Designing a minibinder for a Kirola-like protein

The target is a Kirola-like protein from asterids, a group of flowering plants.

Target sequence: MGLKGKLVSQIDIKSDGNLFYQIFRERPYDTSVTSPGMIHRVDLHCGEWGTVGSVTLWKFILDGNERVSKEMIEAIDDERKTVTYKVIEGDLAELYKTFKYIISVDSNGDRSLITWTLEYEKKNENVPDPNTMMALCLALTKDIETHNLAQLN

The starting binder has 70 residues: MTERERIIKELEEILEALETAFDGLSKKYREYLRKNPSPDPRTVRAYVAALRVIMRAMADVQRLLTRARR

Computed backbone of the complex, before any changes:
């Protein structure tokens, strides 16, 4: 029962994965429009949108409670369509010594496979695995898919 | 106060106004969705379009602030 862990989930979407990638890559504030019940605000705290080292402030709902997270873009790999967000402050940083979201998009025609990887180290053994955060990530993905498909009509 | 400092202050005030508008409209949209589990698609498109216009304006003002502060 170690403190370091990783959750990986994959979800197939029927819309253009490049549109999905560009939200987290460059325009994460759009999640507050696609998933307004889950993401209330995404603000630029430091740096510039879509740059490595920039910090965004996320205000979101988890288990009915409003949470805040400051997250730095740690890495961008446009060739592999992978972006890494590292939690640096906020509610998750109270439970986890480290916490990262790794988002990868694999496009195949008009469909795409989205891979969410949560890498973390718990501060103590009583901290649960972040299954509720993974559920949030997957719900955001479905909401983005829905909005992107609606825009095609 | 220098002209550069004046411009920065004006941009900060514009950003605050945009943030207030976003918060207000976003709260109305969340309330609409909560009250309407099967929402009217035209109403949803109108909310989304309006919120996106505000978000793009906020992003642009933030970019201008970065330039002015250099």
């Amino acid at each position: 029962m170690g403190l370091k862990g990783k959750l990986v989930s994959q979800i197939d979407i029927k819309s253009d994965g490049n549109l999905f990638y560009q939200i987290f890559r460059e325009r994460p504030y759009d999640t507050s429009v696609t998933s307004p019940g889950m993401i209330h605000r995404v603000d630029l705290h430091c740096g510039e949108w879509g740059t490595v080292g920039s910090v965004t402030l996320w205000k979101f709902i988890l288990d009915g409670n409003e949470r805040v997270s400051k997250e730095m873009i740690e890495a961008i790999d446009d060739e592999r369509k992978t972006v890494t967000y590292k939690v640096i402050e906020g509610d998750l940083a109270e439970l986890y010594k480290t916490f990262k979201y790794i988002i990868s998009v694999d496009s195949n025609g008009d469909r795409s496979l989205i891979t969410w990887t949560l890498e973390y180290e718990k501060k103590n053994e009583n901290v649960p695995d972040p299954n509720t955060m993974m559920a949030l990530c997957l719900a955001l993905t479905k909401d983005i898919e829905t909005h992107n498909l609606a825009q095609l009509n | 106060m220098t002209e550069r400092e004046r411009i920065i202050k004006e941009l900060e005030e514009i950003l605050e106004a945009l943030e207030t508008a976003f918060d207000g409209l976003s709260k109305k949209y969340r309330e609409y969705l909560r009250k309407n589990p099967s929402p009217d698609p035209r109403t949803v498109r109108a909310y989304v379009a309006a919120l996106r216009v505000i978000m793009r304006a906020m992003a642009d003002v933030q970019r201008l602030l970065t330039r002015a502060r250099r």

The site spans target helix residues Y29, D30, S32, V33, T34 and H147, strand residues H40 to L44 and C46, and loop residues P36, G37 and G47 to W49. All structures and binding outcomes here are computed, not measured. Each mutant is compared with the parent, the best design so far.

Problem: What does M55R+T66S do to the binder's affinity?

Solution: It raises predicted affinity greatly, and this mutant becomes the parent. The starting binder cannot be placed reliably. Now, on helix 2, R55 lies against target Y29 and V33 and hydrogen-bonds to the target backbone at V42, while S66 does so at G47. Either swap may anchor the helix.

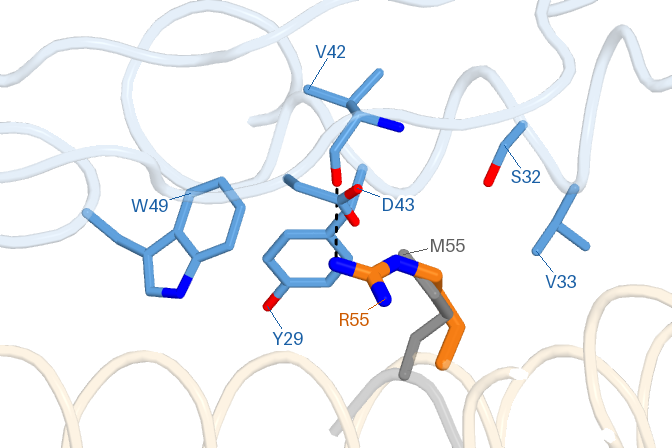
M55R, old side chain gray and new orange, with target Y29, V33, V42 and D43 in blue. In every panel, a dashed line is a polar contact in that particular model; the text counts only contacts that most of the models share.

Problem: Would the binder bind better or worse after D23N+A59L?

Solution: Far worse, by prediction, so the parent stays. On helix 1, neutral N23 loses the salt bridge D23 makes with target R41. L59 still touches target Y29 and W49 but lacks alanine's backbone hydrogen bond to the latter. Lost charge and added bulk could both contribute.

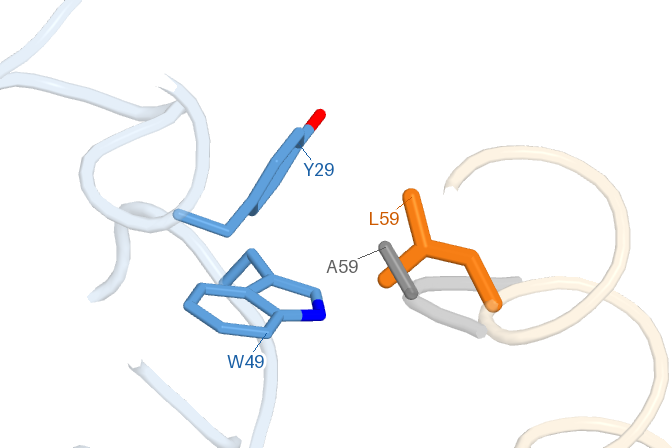
A59L with target Y29 and W49.

Problem: Does V48Q+R70K hurt binding?

Solution: No, it is modelled as essentially neutral, and the parent stays. Q48 keeps valine's contacts with target V33 and H147, adding a hydrogen bond to the histidine. The binder's last residue loses its salt bridge to target E48, while R56 gains one to target D30. These changes may cancel.

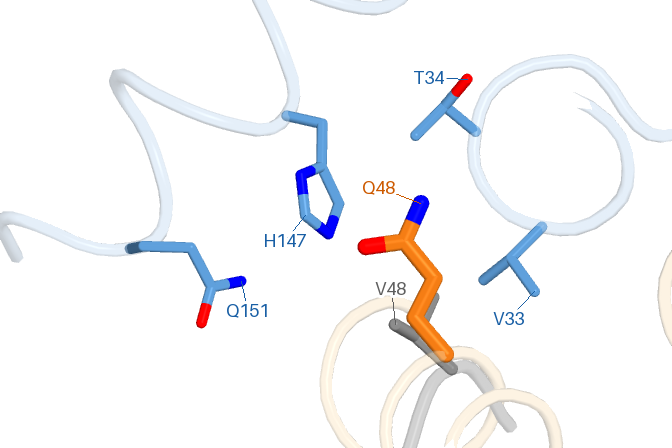
V48Q with target V33, T34, H147 and Q151.

Problem: Does the V48S+A59V mutant hold the target more tightly?

Solution: Seemingly not; its predicted grip loosens, and neither swap is kept. Small S48 only grazes target V33 and H147. V59 retains target Y29 but loses both packing and the backbone hydrogen bond with target W49, suggesting that a branched side chain fits poorly.

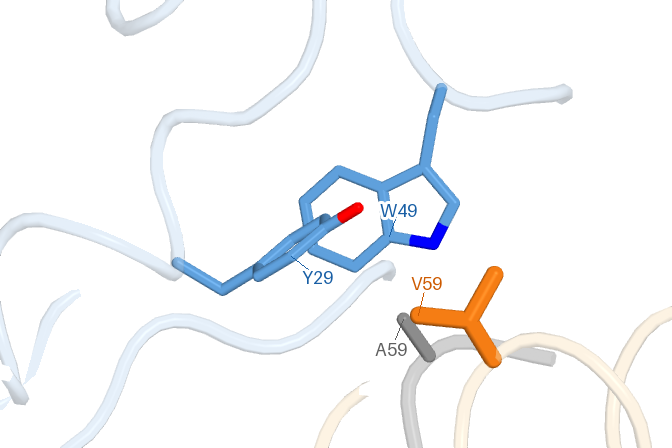
A59V with target Y29 and W49.

Problem: Is V48E+A59I favourable or unfavourable for binding?

Solution: Unfavourable in the model, so the parent stands. E48 still touches target V33 and trades packing for a hydrogen bond at target H147. I59 loses target W49, and binder E19 loses its salt bridge to target R41. All three larger residues at 59 forfeit alanine's backbone bond, so space there is probably tight.

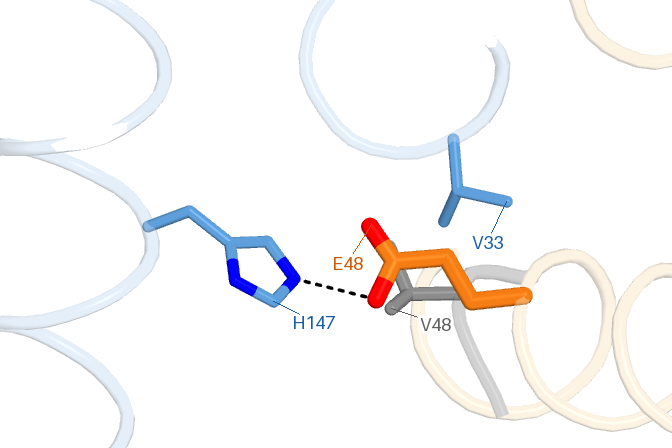
V48E with target V33 and H147.

Problem: What does L51A+R63I do to affinity?

Solution: Nothing meaningful; computed affinity holds steady, and the parent stays. A51 reaches target V33 as leucine does. I63 rests on target W49, which arginine only brushes, while binder M58 leaves target R41. The new hydrophobic contact brings no evident net gain.

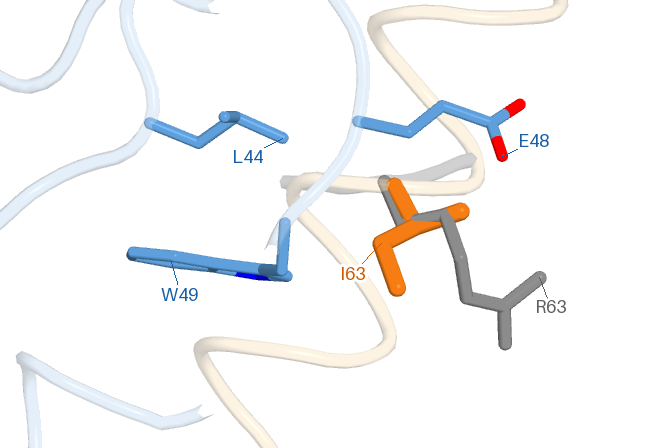
R63I with target L44, E48 and W49.

Problem: Would binding be better or worse after Y29R+R55A?

Solution: Much worse, the model predicts, and the mutant is dropped. Binder R29 keeps tyrosine's contact with target P36 and adds a hydrogen bond to the backbone of target V33. A55, however, scarcely reaches target Y29 and V33 and loses the bond to target V42. Removing arginine's length and polar tip is the likelier cause.

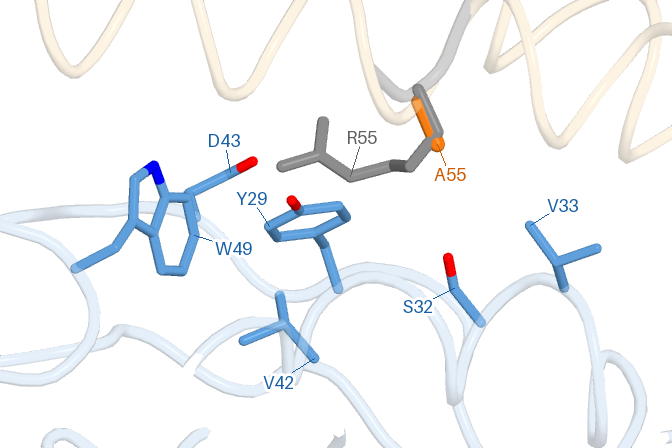
R55A with target Y29, V33, V42 and D43.

Problem: Does binding suffer with R45K+R52M?

Solution: No, the pair is predicted to help and joins the parent. Position 45 has no lasting target contact either way. Where R52 skims the surface, M52 settles against target D30 and V33, and binder R56 gains a salt bridge to that aspartate. Flexible, nonpolar methionine plausibly covers the valine better, though neither swap is tested alone.

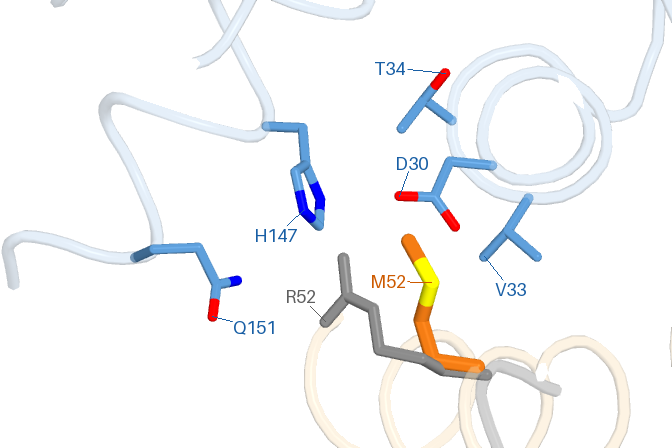
R52M with target D30, V33, H147 and Q151.

Problem: Does R30N+R56N tighten the binder's hold?

Solution: Seemingly not; the modelled hold weakens, and the parent remains. Binder R30 spans target P36, G37 and H40, whereas shorter N30 hydrogen-bonds to that loop's backbone and loses the histidine. N56 gains a hydrogen bond to target R27 but gives up the salt bridge to target D30. The new bonds apparently fail to repay these losses.

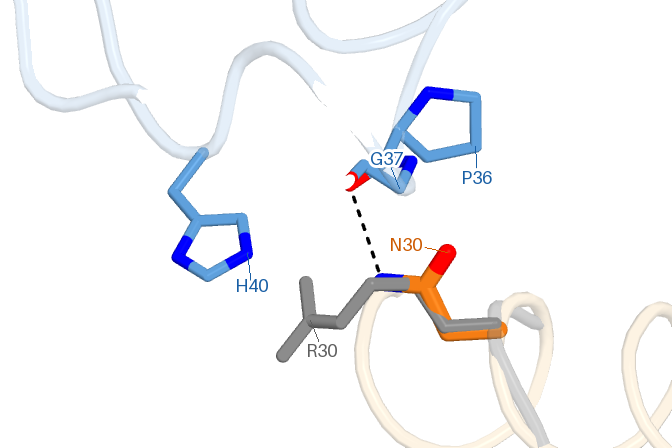
R30N with target P36, G37 and H40.

Problem: Is E19V+F22Q favourable or unfavourable?

Solution: Unfavourable for predicted binding, so both helix 1 swaps are discarded. V19 touches target R41 but cannot form glutamate's salt bridge. F22 covers target S32, V33 and R41, while Q22 merely brushes the serine. Losing either the charge pair or the broad ring could account for the decline.

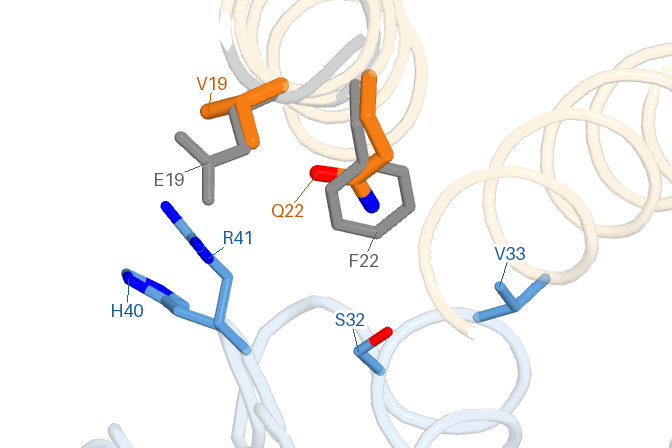
F22Q and E19V with target S32, V33, H40 and R41.

Problem: How does F22Y+M52I affect affinity?

Solution: It lowers computed affinity, leaving the parent in place. Y22 hydrogen-bonds to target S32 but loses phenylalanine's packing against target R41. I52 keeps target V33 but lacks methionine's contact with target D30. Even conservative swaps seem able to disturb this patch.

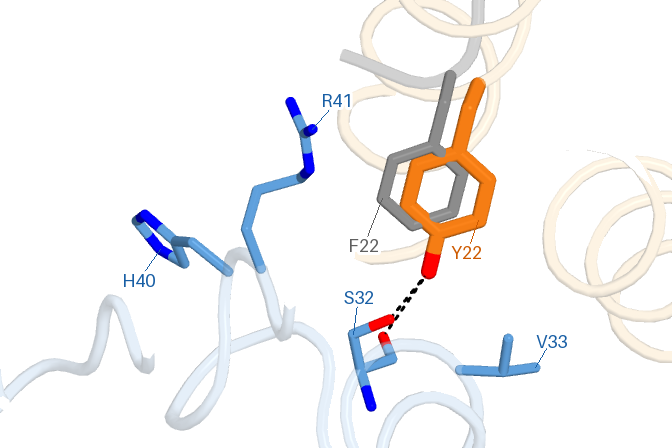
F22Y with target S32, V33, H40 and R41.

Problem: Would the binder fare better or worse with R55M+Q62M?

Solution: Far worse in predicted binding, and the parent is retained. There, R55 bonds to the backbone of target V42, and both R55 and Q62 make polar contacts with target D43. In the mutant the binder shifts, with M55 against target N131, M134 and A135, and M62 against target T132, A135 and L136. The lost polar contacts probably help fix its position.

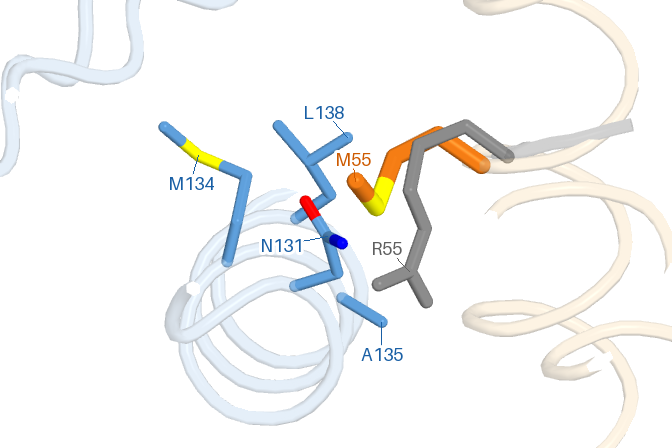
R55M, with the old binder laid onto the new pose, beside target N131, M134, A135 and L138.

Problem: Would E19I+L51A harm binding?

Solution: Yes, modelled binding suffers, and the mutant is set aside. A51 still meets target V33. I19 touches target R41 without the salt bridge, and binder F22 slips off that arginine. Since L51A appears earlier in a neutral mutant, suspicion falls on E19I.

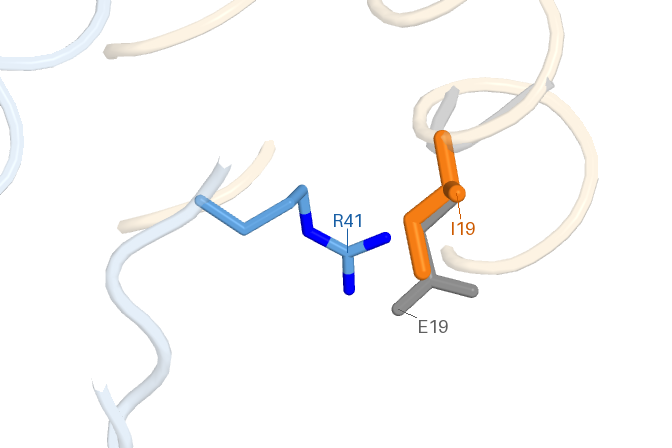
E19I with target R41.

Problem: Does the E19S+R30H mutant grip more tightly?

Solution: Apparently not; a looser grip is predicted, so the parent stays. S19 loses the salt bridge to target R41, and binder F22 and D23 also lose their interactions with it. H30 keeps target P36 and G37 but misses target H40. Both swaps may weaken the hold on this strand.

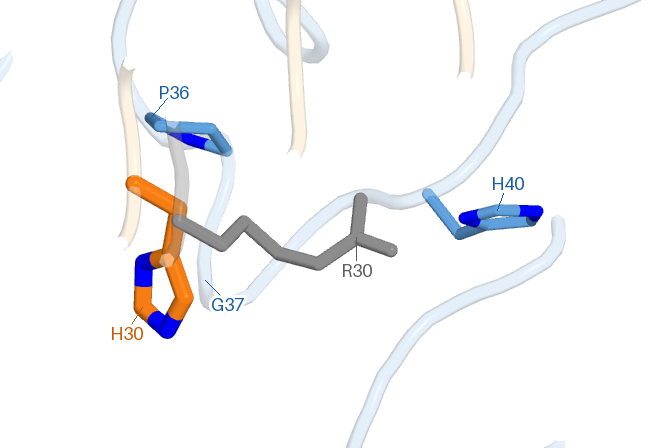
R30H with target P36, G37 and H40.

Problem: Does A17P+R56H count as favourable or unfavourable?

Solution: Favourable by prediction, and both swaps are carried forward. R56 pairs with target D30 but sits near positively charged target R27. H56 hydrogen-bonds to that aspartate, rests against target Y29 and, being mostly neutral, may ease the repulsion. Position 17 has no stable target contact before or after. Proline usually strains a helix, and the contacts do not explain its role here.

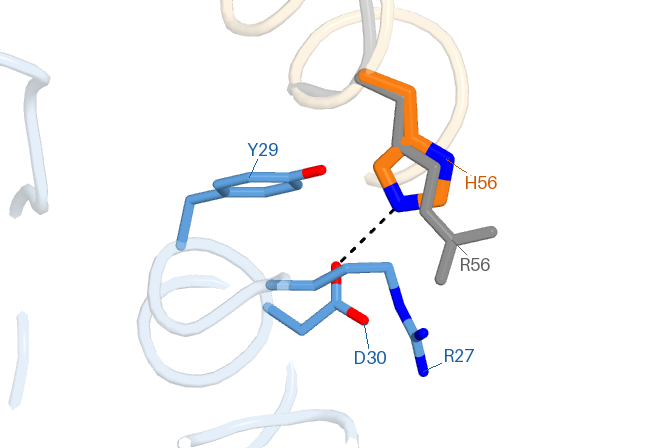
R56H with target R27, Y29 and D30.

Problem: What happens to affinity with R30K+L51E?

Solution: It is expected to fall, so the parent is kept. K30 touches target P36 and hydrogen-bonds to target H40, but loses arginine's contact with target G37. E51 replaces leucine with a charge beside nonpolar target V33, which binder R55 no longer touches. Either change could be responsible.

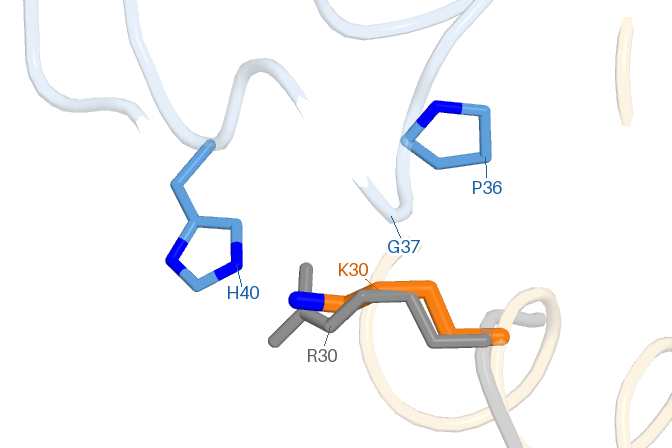
R30K with target P36, G37 and H40.

The best design carries A17P+R45K+R52M+M55R+R56H+T66S. It has a confidently modelled interface and is predicted to bind far better than the start.

Final sequence: MTERERIIKELEEILEPLETAFDGLSKKYREYLRKNPSPDPRTVKAYVAALMVIRHAMADVQRLLSRARR

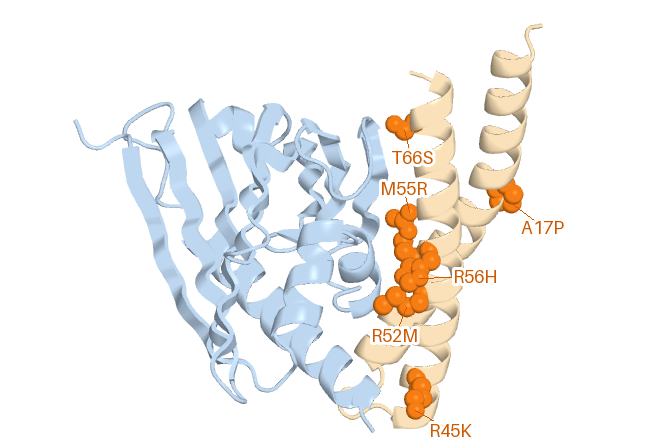
The final complex, target pale blue and binder pale orange, with side chains that differ from the start as orange spheres.

Because swaps come in pairs, individual preferences are inferences. On binder helix 2, the predictions most clearly favour arginine at 55, long enough to lie across target Y29 and V33 and polar enough to engage target V42 and D43. Nonpolar binder V48, L51 and M52 surround target V33, with some latitude at 48 and 51. Binder H56 meets target Y29 and D30, small A59 fits beside target W49, and polar Q62 and S66 bond to target D43 and G47 respectively.

On helix 1, the predictions favour acidic residues at 19 and 23 for target R41, phenylalanine at 22, and a long arginine at 30 reaching from target P36 to H40. They argue against replacing binder R55, enlarging A59, neutralising E19 or D23, shortening R30, or placing a negative charge at 51.